Substitutions in a minibinder against Treponema YbeY

The target was the endoribonuclease YbeY from Treponema, possibly a single domain of it, and the starting design was a 64-residue minibinder. All structures and binding outcomes described here came from computation, and none was measured in an experiment.

Target sequence: MADRIAVSLSENAALPSWIENVAPFTQKALGVLGFSGEEISILLCDDAYMAFLNKTYRGIEGATDVLSFENGTSYIDEEGTEWKCAGDIAISLDTLSKNAAAFETDEDSELKRLIVHGLLHLNGYDHGKEHIEEGKAPECDMLVIQEQVLAKLCGEKIIG

Starting binder sequence: DDDDLKITITILSKQPDIWNIKVSIYDEDDNLVRTFNLSYYPKEGRIVVRYFKDGKLYRDTFKQ

In the starting model, the binder's strands lay against the target's N-terminal strand and the surface around it. Binder N20, in strand 2, hydrogen-bonded to the backbone of target I5 and V7, while binder K22 and N37 bonded to the backbone at target E11 and L9. Binder T10 and L12, in strand 1, rested on target L15 and I19, respectively. In strand 4, binder F52 sat against a hydrophobic patch formed by target L43, Y49, L53 and F69. Salt bridges joined binder E44 to target R4, binder R46 and R50 to target E39, and binder R59 to target D88.

A script chose the substitutions. Each mutant was built on, and compared with, the best design so far, called the incumbent. Substitutions always refer to the binder.

Mutant 1. When the binder was edited by K63T, it was predicted to bind the target about as strongly as before. Binder K63, in strand 5, had only grazed target E78, and the threonine made no lasting contact. Opposite charges so loosely associated probably contributed little, and the starting design remained the incumbent.

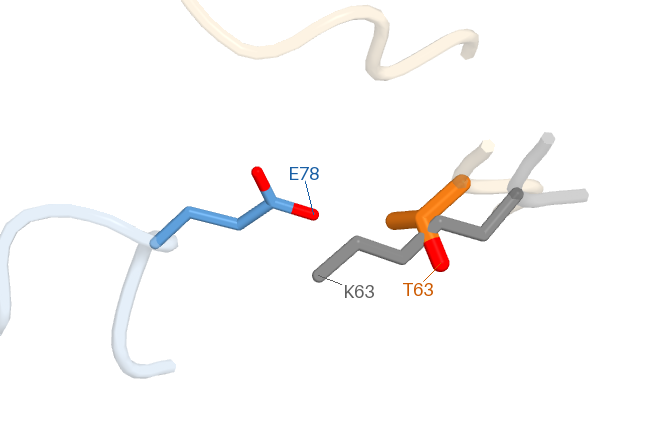
K63T beside target E78, with the old side chain in gray, the new one in orange and the target's residues in blue. The close-ups each come from a single predicted structure, whose polar contacts are dashed; a bond that most other predictions lack is treated as absent in the text.

Mutant 2. Following S13P, predicted binding was far weaker. Binder S13, in strand 1, had been in marginal contact with target V7, E20 and A23, whereas the proline mutant could not be placed on the target with confidence. Proline lacks a backbone NH and restricts the chain's geometry, so a distorted strand seemed a likelier cause than the loss of such light contacts. The serine was kept.

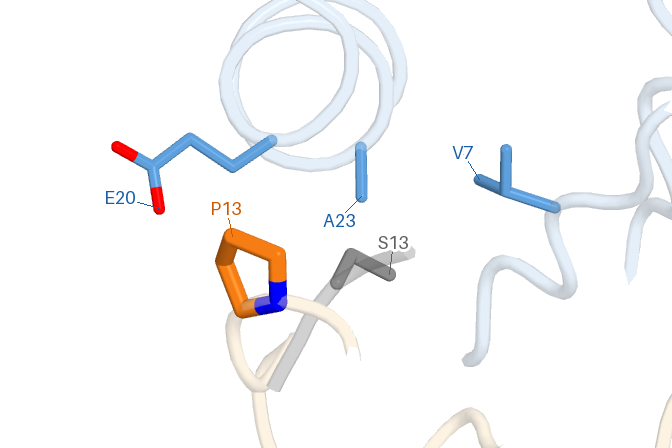
S13P laid onto the incumbent's pose, with target V7, E20 and A23.

Mutant 3. Carrying I18V, the binder was predicted to be little different from the incumbent. Binder I18, in strand 2, had packed against target A6, while the shorter valine only brushed target I5. Binder E44 also lost its packing against target D77. Neither contact appeared to matter much at this stage, and the substitution was not carried forward.

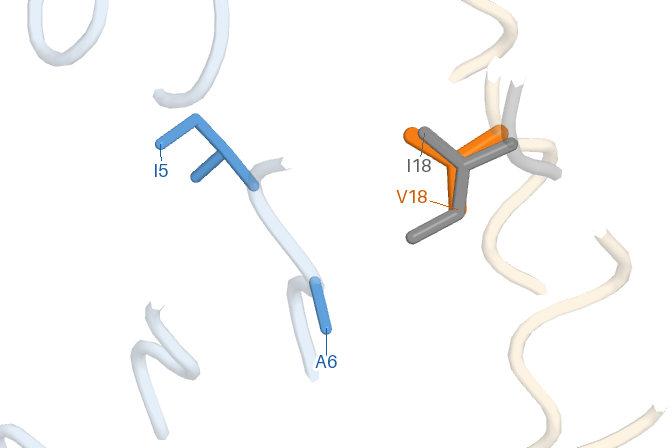
I18V with target I5 and A6.

Mutant 4. Introduced into the binder, F52V improved the computed affinity. The binder's phenylalanine in strand 4 had touched target L43, Y49, L53 and F69, and of these the valine retained only Y49. However, binder L57, on the neighboring strand, now packed against target L53 and F69. The smaller side chain may have let strand 5 settle onto the hydrophobic patch, and valine's branched shape also suits a strand. This mutant became the incumbent.

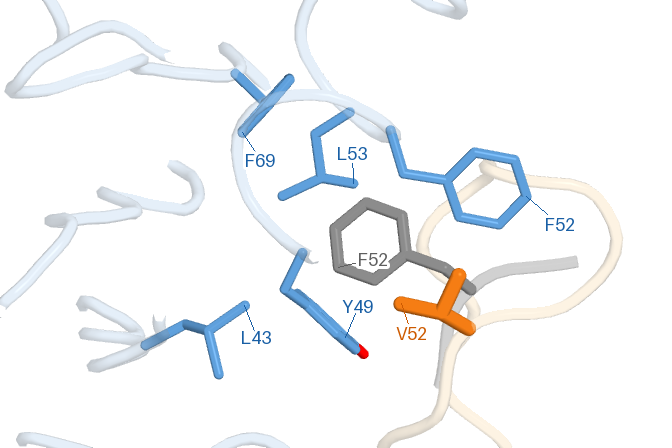
F52V on the binder, with the target's L43, Y49, F52, L53 and F69.

Mutant 5. With the binder edited by N20R, the prediction was for far weaker binding. Binder N20 had hydrogen-bonded to the backbone of target I5 and V7 and had packed against target A6 and V7. With arginine there, no reliable bound arrangement emerged. A position this close to the target's backbone probably had no room for a long, charged side chain. The incumbent was unchanged.

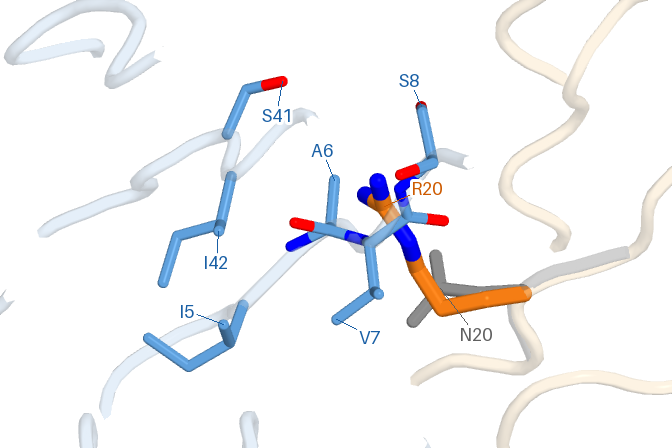
N20R laid onto the incumbent's pose, with target I5, A6, V7, S8, S41 and I42.

Mutant 6. Following K43S and E44K together, the binder was predicted to bind more weakly. Both positions lay in the loop between strands 3 and 4. Binder K43 had skimmed target E78 and E79, and the serine made no persistent contact. Binder E44 had formed a salt bridge with target R4 while lying against the like-charged target D77. The new lysine paired with target E79 but placed a positive charge near target R4, which also lost a salt bridge to binder D17. Poorer charge matching around that arginine was a plausible cause, although this mutant could not separate the two substitutions. Neither was kept.

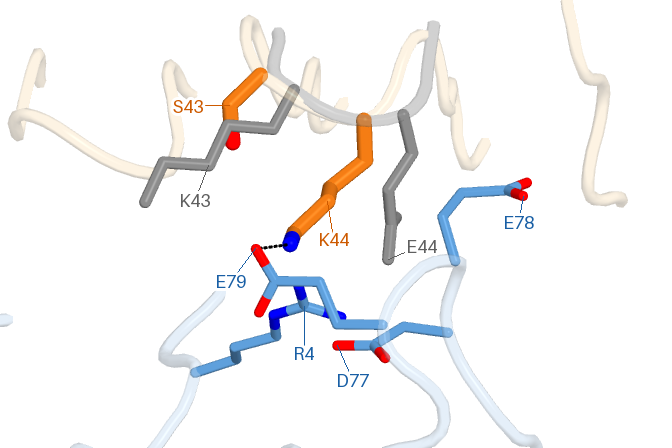
E44K and K43S with target R4, D77, E78 and E79.

Mutant 7. Carrying I18M and L57F, the design was predicted to be a stronger binder than the incumbent. Where binder I18 had packed only against target A6, the longer, flexible methionine lay along target R4, I5 and A6. In strand 5, binder F57 kept the leucine's contacts with target F69 and D88 and reached target L43, but gave up target L53 and a backbone hydrogen bond to target Y57. Binder R50 gained packing against target A6 and lost a hydrogen bond to target S41, and binder V52 left target Y49. Either larger side chain could have improved the nonpolar fit, so the credit could not be divided. Both passed into the new incumbent.

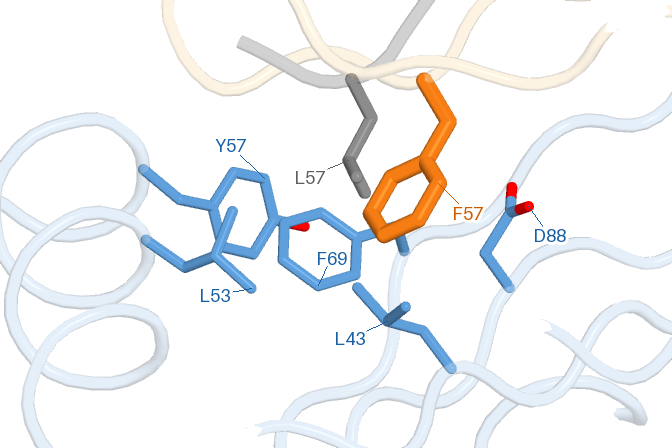
L57F on the binder, with the target's L43, L53, Y57, F69 and D88.

Mutant 8. Introduced into strand 1, T8K left the predicted affinity essentially intact. Neither the threonine nor the lysine held a contact with the target, so the added charge apparently had nothing to act on. The incumbent stayed as it was.

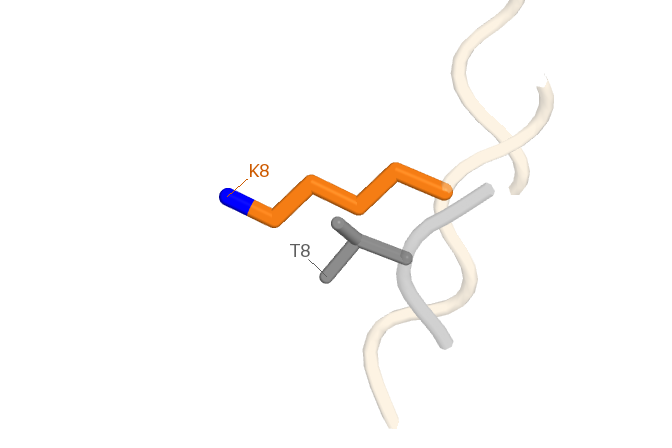
T8K, with no target residue close enough to be drawn.

Mutant 9. When edited by G55L, the binder was expected to bind far less strongly. Binder G55, in the loop between strands 4 and 5, had just touched the target's F52, T56, Y57 and F69. The leucine mutant gave no trustworthy model of the complex. Glycine can adopt turn geometries that other residues resist, and it takes up very little room, so leucine may have strained the loop or collided with the target. The glycine was retained.

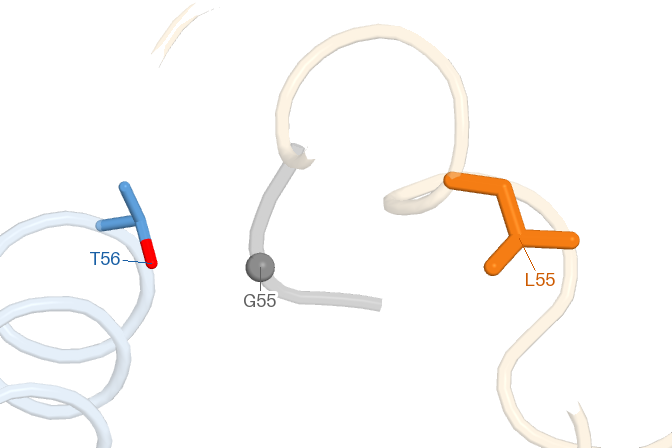
G55L laid onto the incumbent's pose, with target T56.

Mutant 10. Following T10N and N20V, modelled binding was much weaker. Binder T10 had packed against target L15, a contact the asparagine did not maintain. At binder position 20, valine touched only target A6, and its nonpolar side chain could not replace the hydrogen bonds to the backbone of target I5 and V7. Binder Q15 also lost its contacts with target I5 and A23, and binder D17 its salt bridge to target R4, while binder R50 gained packing against target S41. The missing backbone bonds were a reasonable suspect, but T10N could have shared or caused the decline. Both substitutions were discarded.

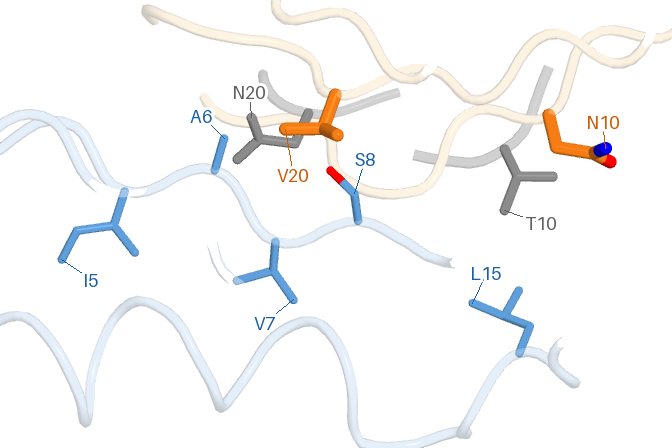
N20V and T10N with target I5, A6, V7, S8 and L15.

Mutant 11. Carrying L12I, the binder was computed to be about level with the incumbent. Leucine and isoleucine both packed from strand 1 against target S8, L9 and I19, as suited two hydrophobic side chains of equal size. Elsewhere, gains that included a backbone hydrogen bond from binder K14 to target E20 may have offset the loosening of binder D17 and M18 from target R4. The leucine was kept.

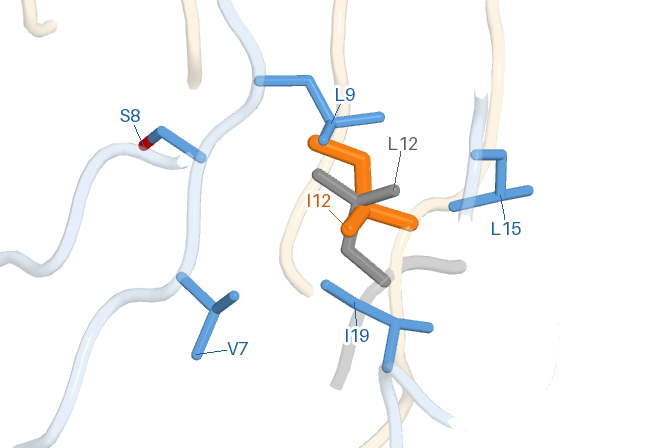
L12I with target V7, S8, L9, L15 and I19.

Mutant 12. Introduced into the binder, N20S raised the predicted affinity. The serine preserved the asparagine's packing and backbone hydrogen bond at target V7, while giving up target I5 and A6. Farther away, binder K63 gained a salt bridge with target E78, and binder R59 lost one with target D88. The contacts alone did not explain the improvement. One reading, consistent with the arginine and valine mutants, was that serine fitted a tight space more easily while still bonding to the target's backbone. This mutant became the incumbent.

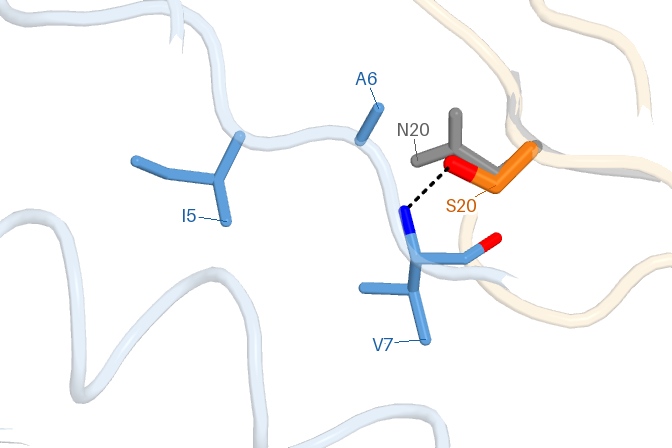
N20S with target I5, A6 and V7.

Mutant 13. With the binder edited by E44L, binding was predicted to be about as strong as before. Leucine gave up the glutamate's salt bridge with target R4, but it also removed a negative charge from beside target D77, and it packed against target D77, E78 and E79. These effects may have cancelled, and the salt bridge itself appeared dispensable. The glutamate stayed.

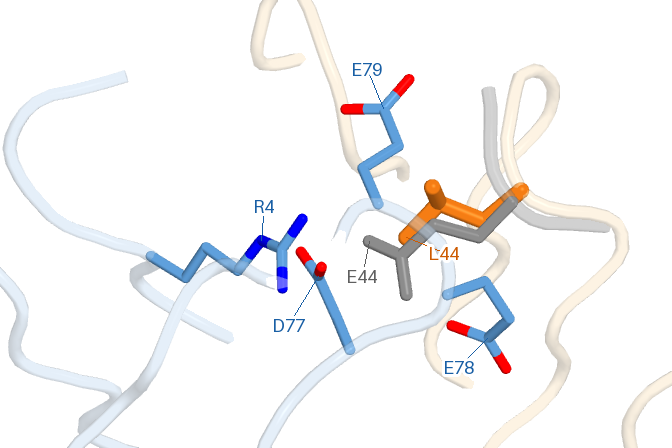
E44L with target R4, D77, E78 and E79.

Mutant 14. Following Y58I, predicted binding was much as before. Although it adjoined binder F57 in strand 5, position 58 made no sustained contact with the target as either tyrosine or isoleucine. Successive side chains in a strand point in opposite directions, which probably accounted for this. The substitution was not adopted.

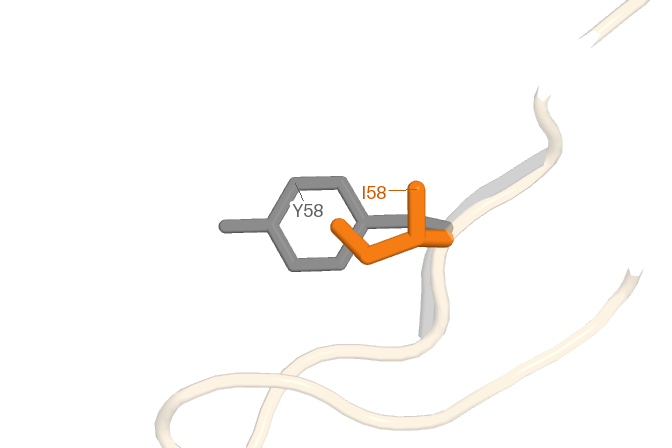
Y58I, with no target residue near enough to be shown.

Mutant 15. Carrying L32K, the design was predicted to bind about as well as the incumbent. Binder L32, in a loop, had rested against target E11. The lysine kept that packing and added a hydrogen bond to the same residue's backbone, while binder R59 lost a salt bridge with target E39. The new bond brought no evident net benefit, and the incumbent stood.

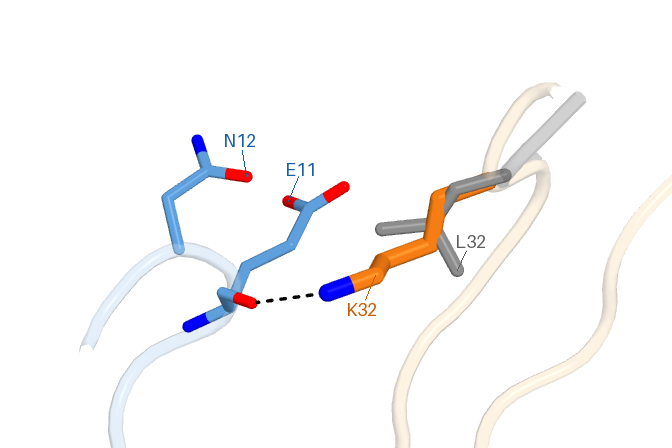
L32K with target E11 and N12.

Mutant 16. Introduced on its own, E44K compromised the computed affinity. The lysine packed against target E78 and E79 and formed a salt bridge with the latter, but lost the glutamate's contacts with target R4 and D77. The substitution was therefore unfavorable even without K43S. Because leucine had been tolerated, losing the bridge to target R4 was not a sufficient explanation. A positive charge in that arginine's neighborhood may have been the added cost, although this model did not show the two close together. Binder E44 was kept.

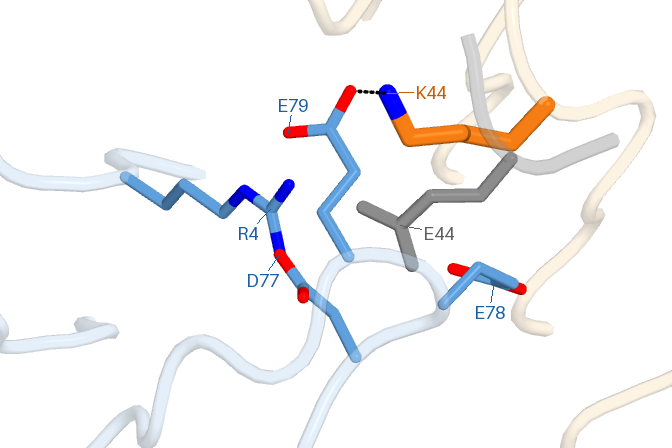
E44K with target R4, D77, E78 and E79.

Mutant 17. When edited by both S13D and N37G, the binder was expected to bind about as strongly as the incumbent. Binder S13 had by now packed against target V7, whereas the aspartate only grazed target V7, E20 and A23. In strand 3, glycine removed binder N37's packing against target S8 and its hydrogen bond to the backbone of target L9. Binder Q15 and D17 also lost contacts, while binder L12 and R50 gained packing against target L9 and S41, respectively. Unless the substitutions compensated for each other, neither original side chain was essential, which supported a backbone explanation for S13P. The pair was not carried forward.

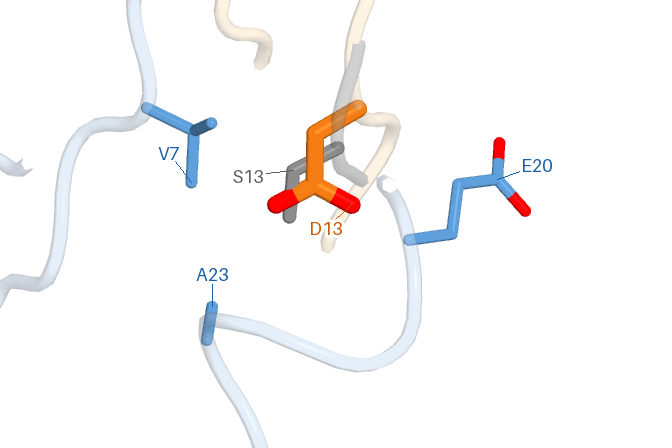
S13D with target V7, E20 and A23.

Mutant 18. Following S20M, the binder was predicted to bind far more weakly. Methionine packed against target A6 and V7 but lost the serine's hydrogen bond to the backbone of target V7. Nearby, binder S13 shifted from target V7 to E20, binder Q15 lost a hydrogen bond to target Q27, and binder D17 lost its salt bridge with target R4. Binder R46 also came close to that like-charged arginine. Extra bulk without a hydrogen bond had probably disturbed the fit along the target's strand, and the serine was retained.

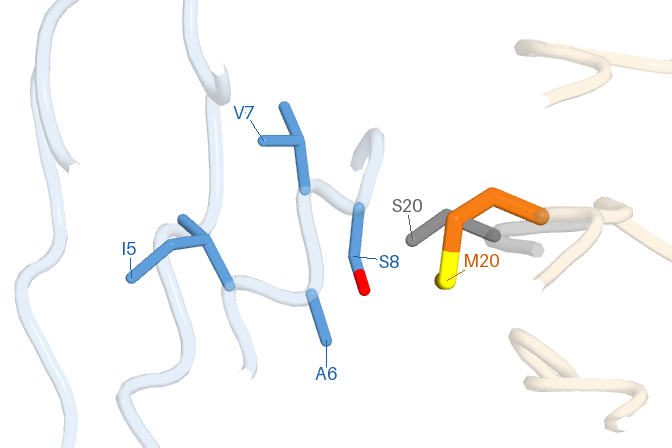
S20M with target I5, A6, V7 and S8.

The best design overall was mutant 12, which combined I18M, N20S, F52V and L57F. It was predicted to bind far better than the starting design, and its interface was modelled with confidence.

Final binder sequence: DDDDLKITITILSKQPDMWSIKVSIYDEDDNLVRTFNLSYYPKEGRIVVRYVKDGKFYRDTFKQ

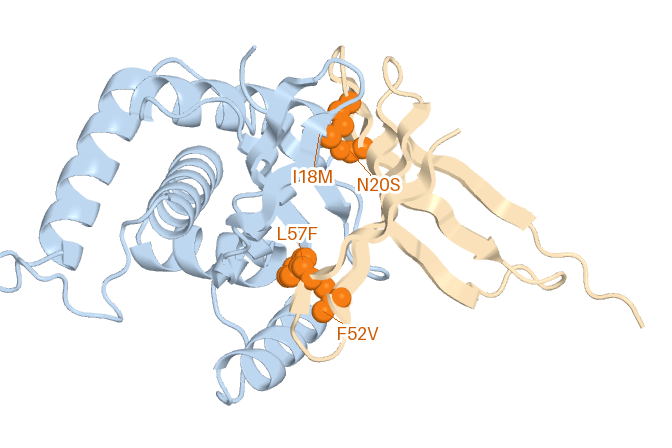
The whole final complex, with the target in pale blue, the binder in pale orange and the side chains that differ from the start as orange spheres.

The predictions favored a binder that lay closely along target R4 to E11, with a small, polar side chain at binder position 20 bonding to the backbone of target V7. Serine did best there and asparagine was workable. Arginine and methionine were strongly disfavored, as was valine when paired with T10N. Nonpolar packing surrounded this site, from binder M18 on target R4, I5 and A6, and from leucine or isoleucine at binder position 12 on target I19.

At the hydrophobic patch of target L43, L53 and F69, the predictions preferred valine to phenylalanine at binder position 52. They also favored phenylalanine at binder position 57, though only in a joint test with I18M. In the final model, binder R50 and R59 paired with target E39 and binder D17 with target R4, but these binder positions were never varied.

Binder position 44 accepted glutamate or leucine, and substitutions at binder positions 8, 32, 58 and 63 made little predicted difference. Besides bulk at position 20, the features the predictions argued against in the binder were lysine at position 44, proline at position 13, and leucine in place of the loop glycine at position 55.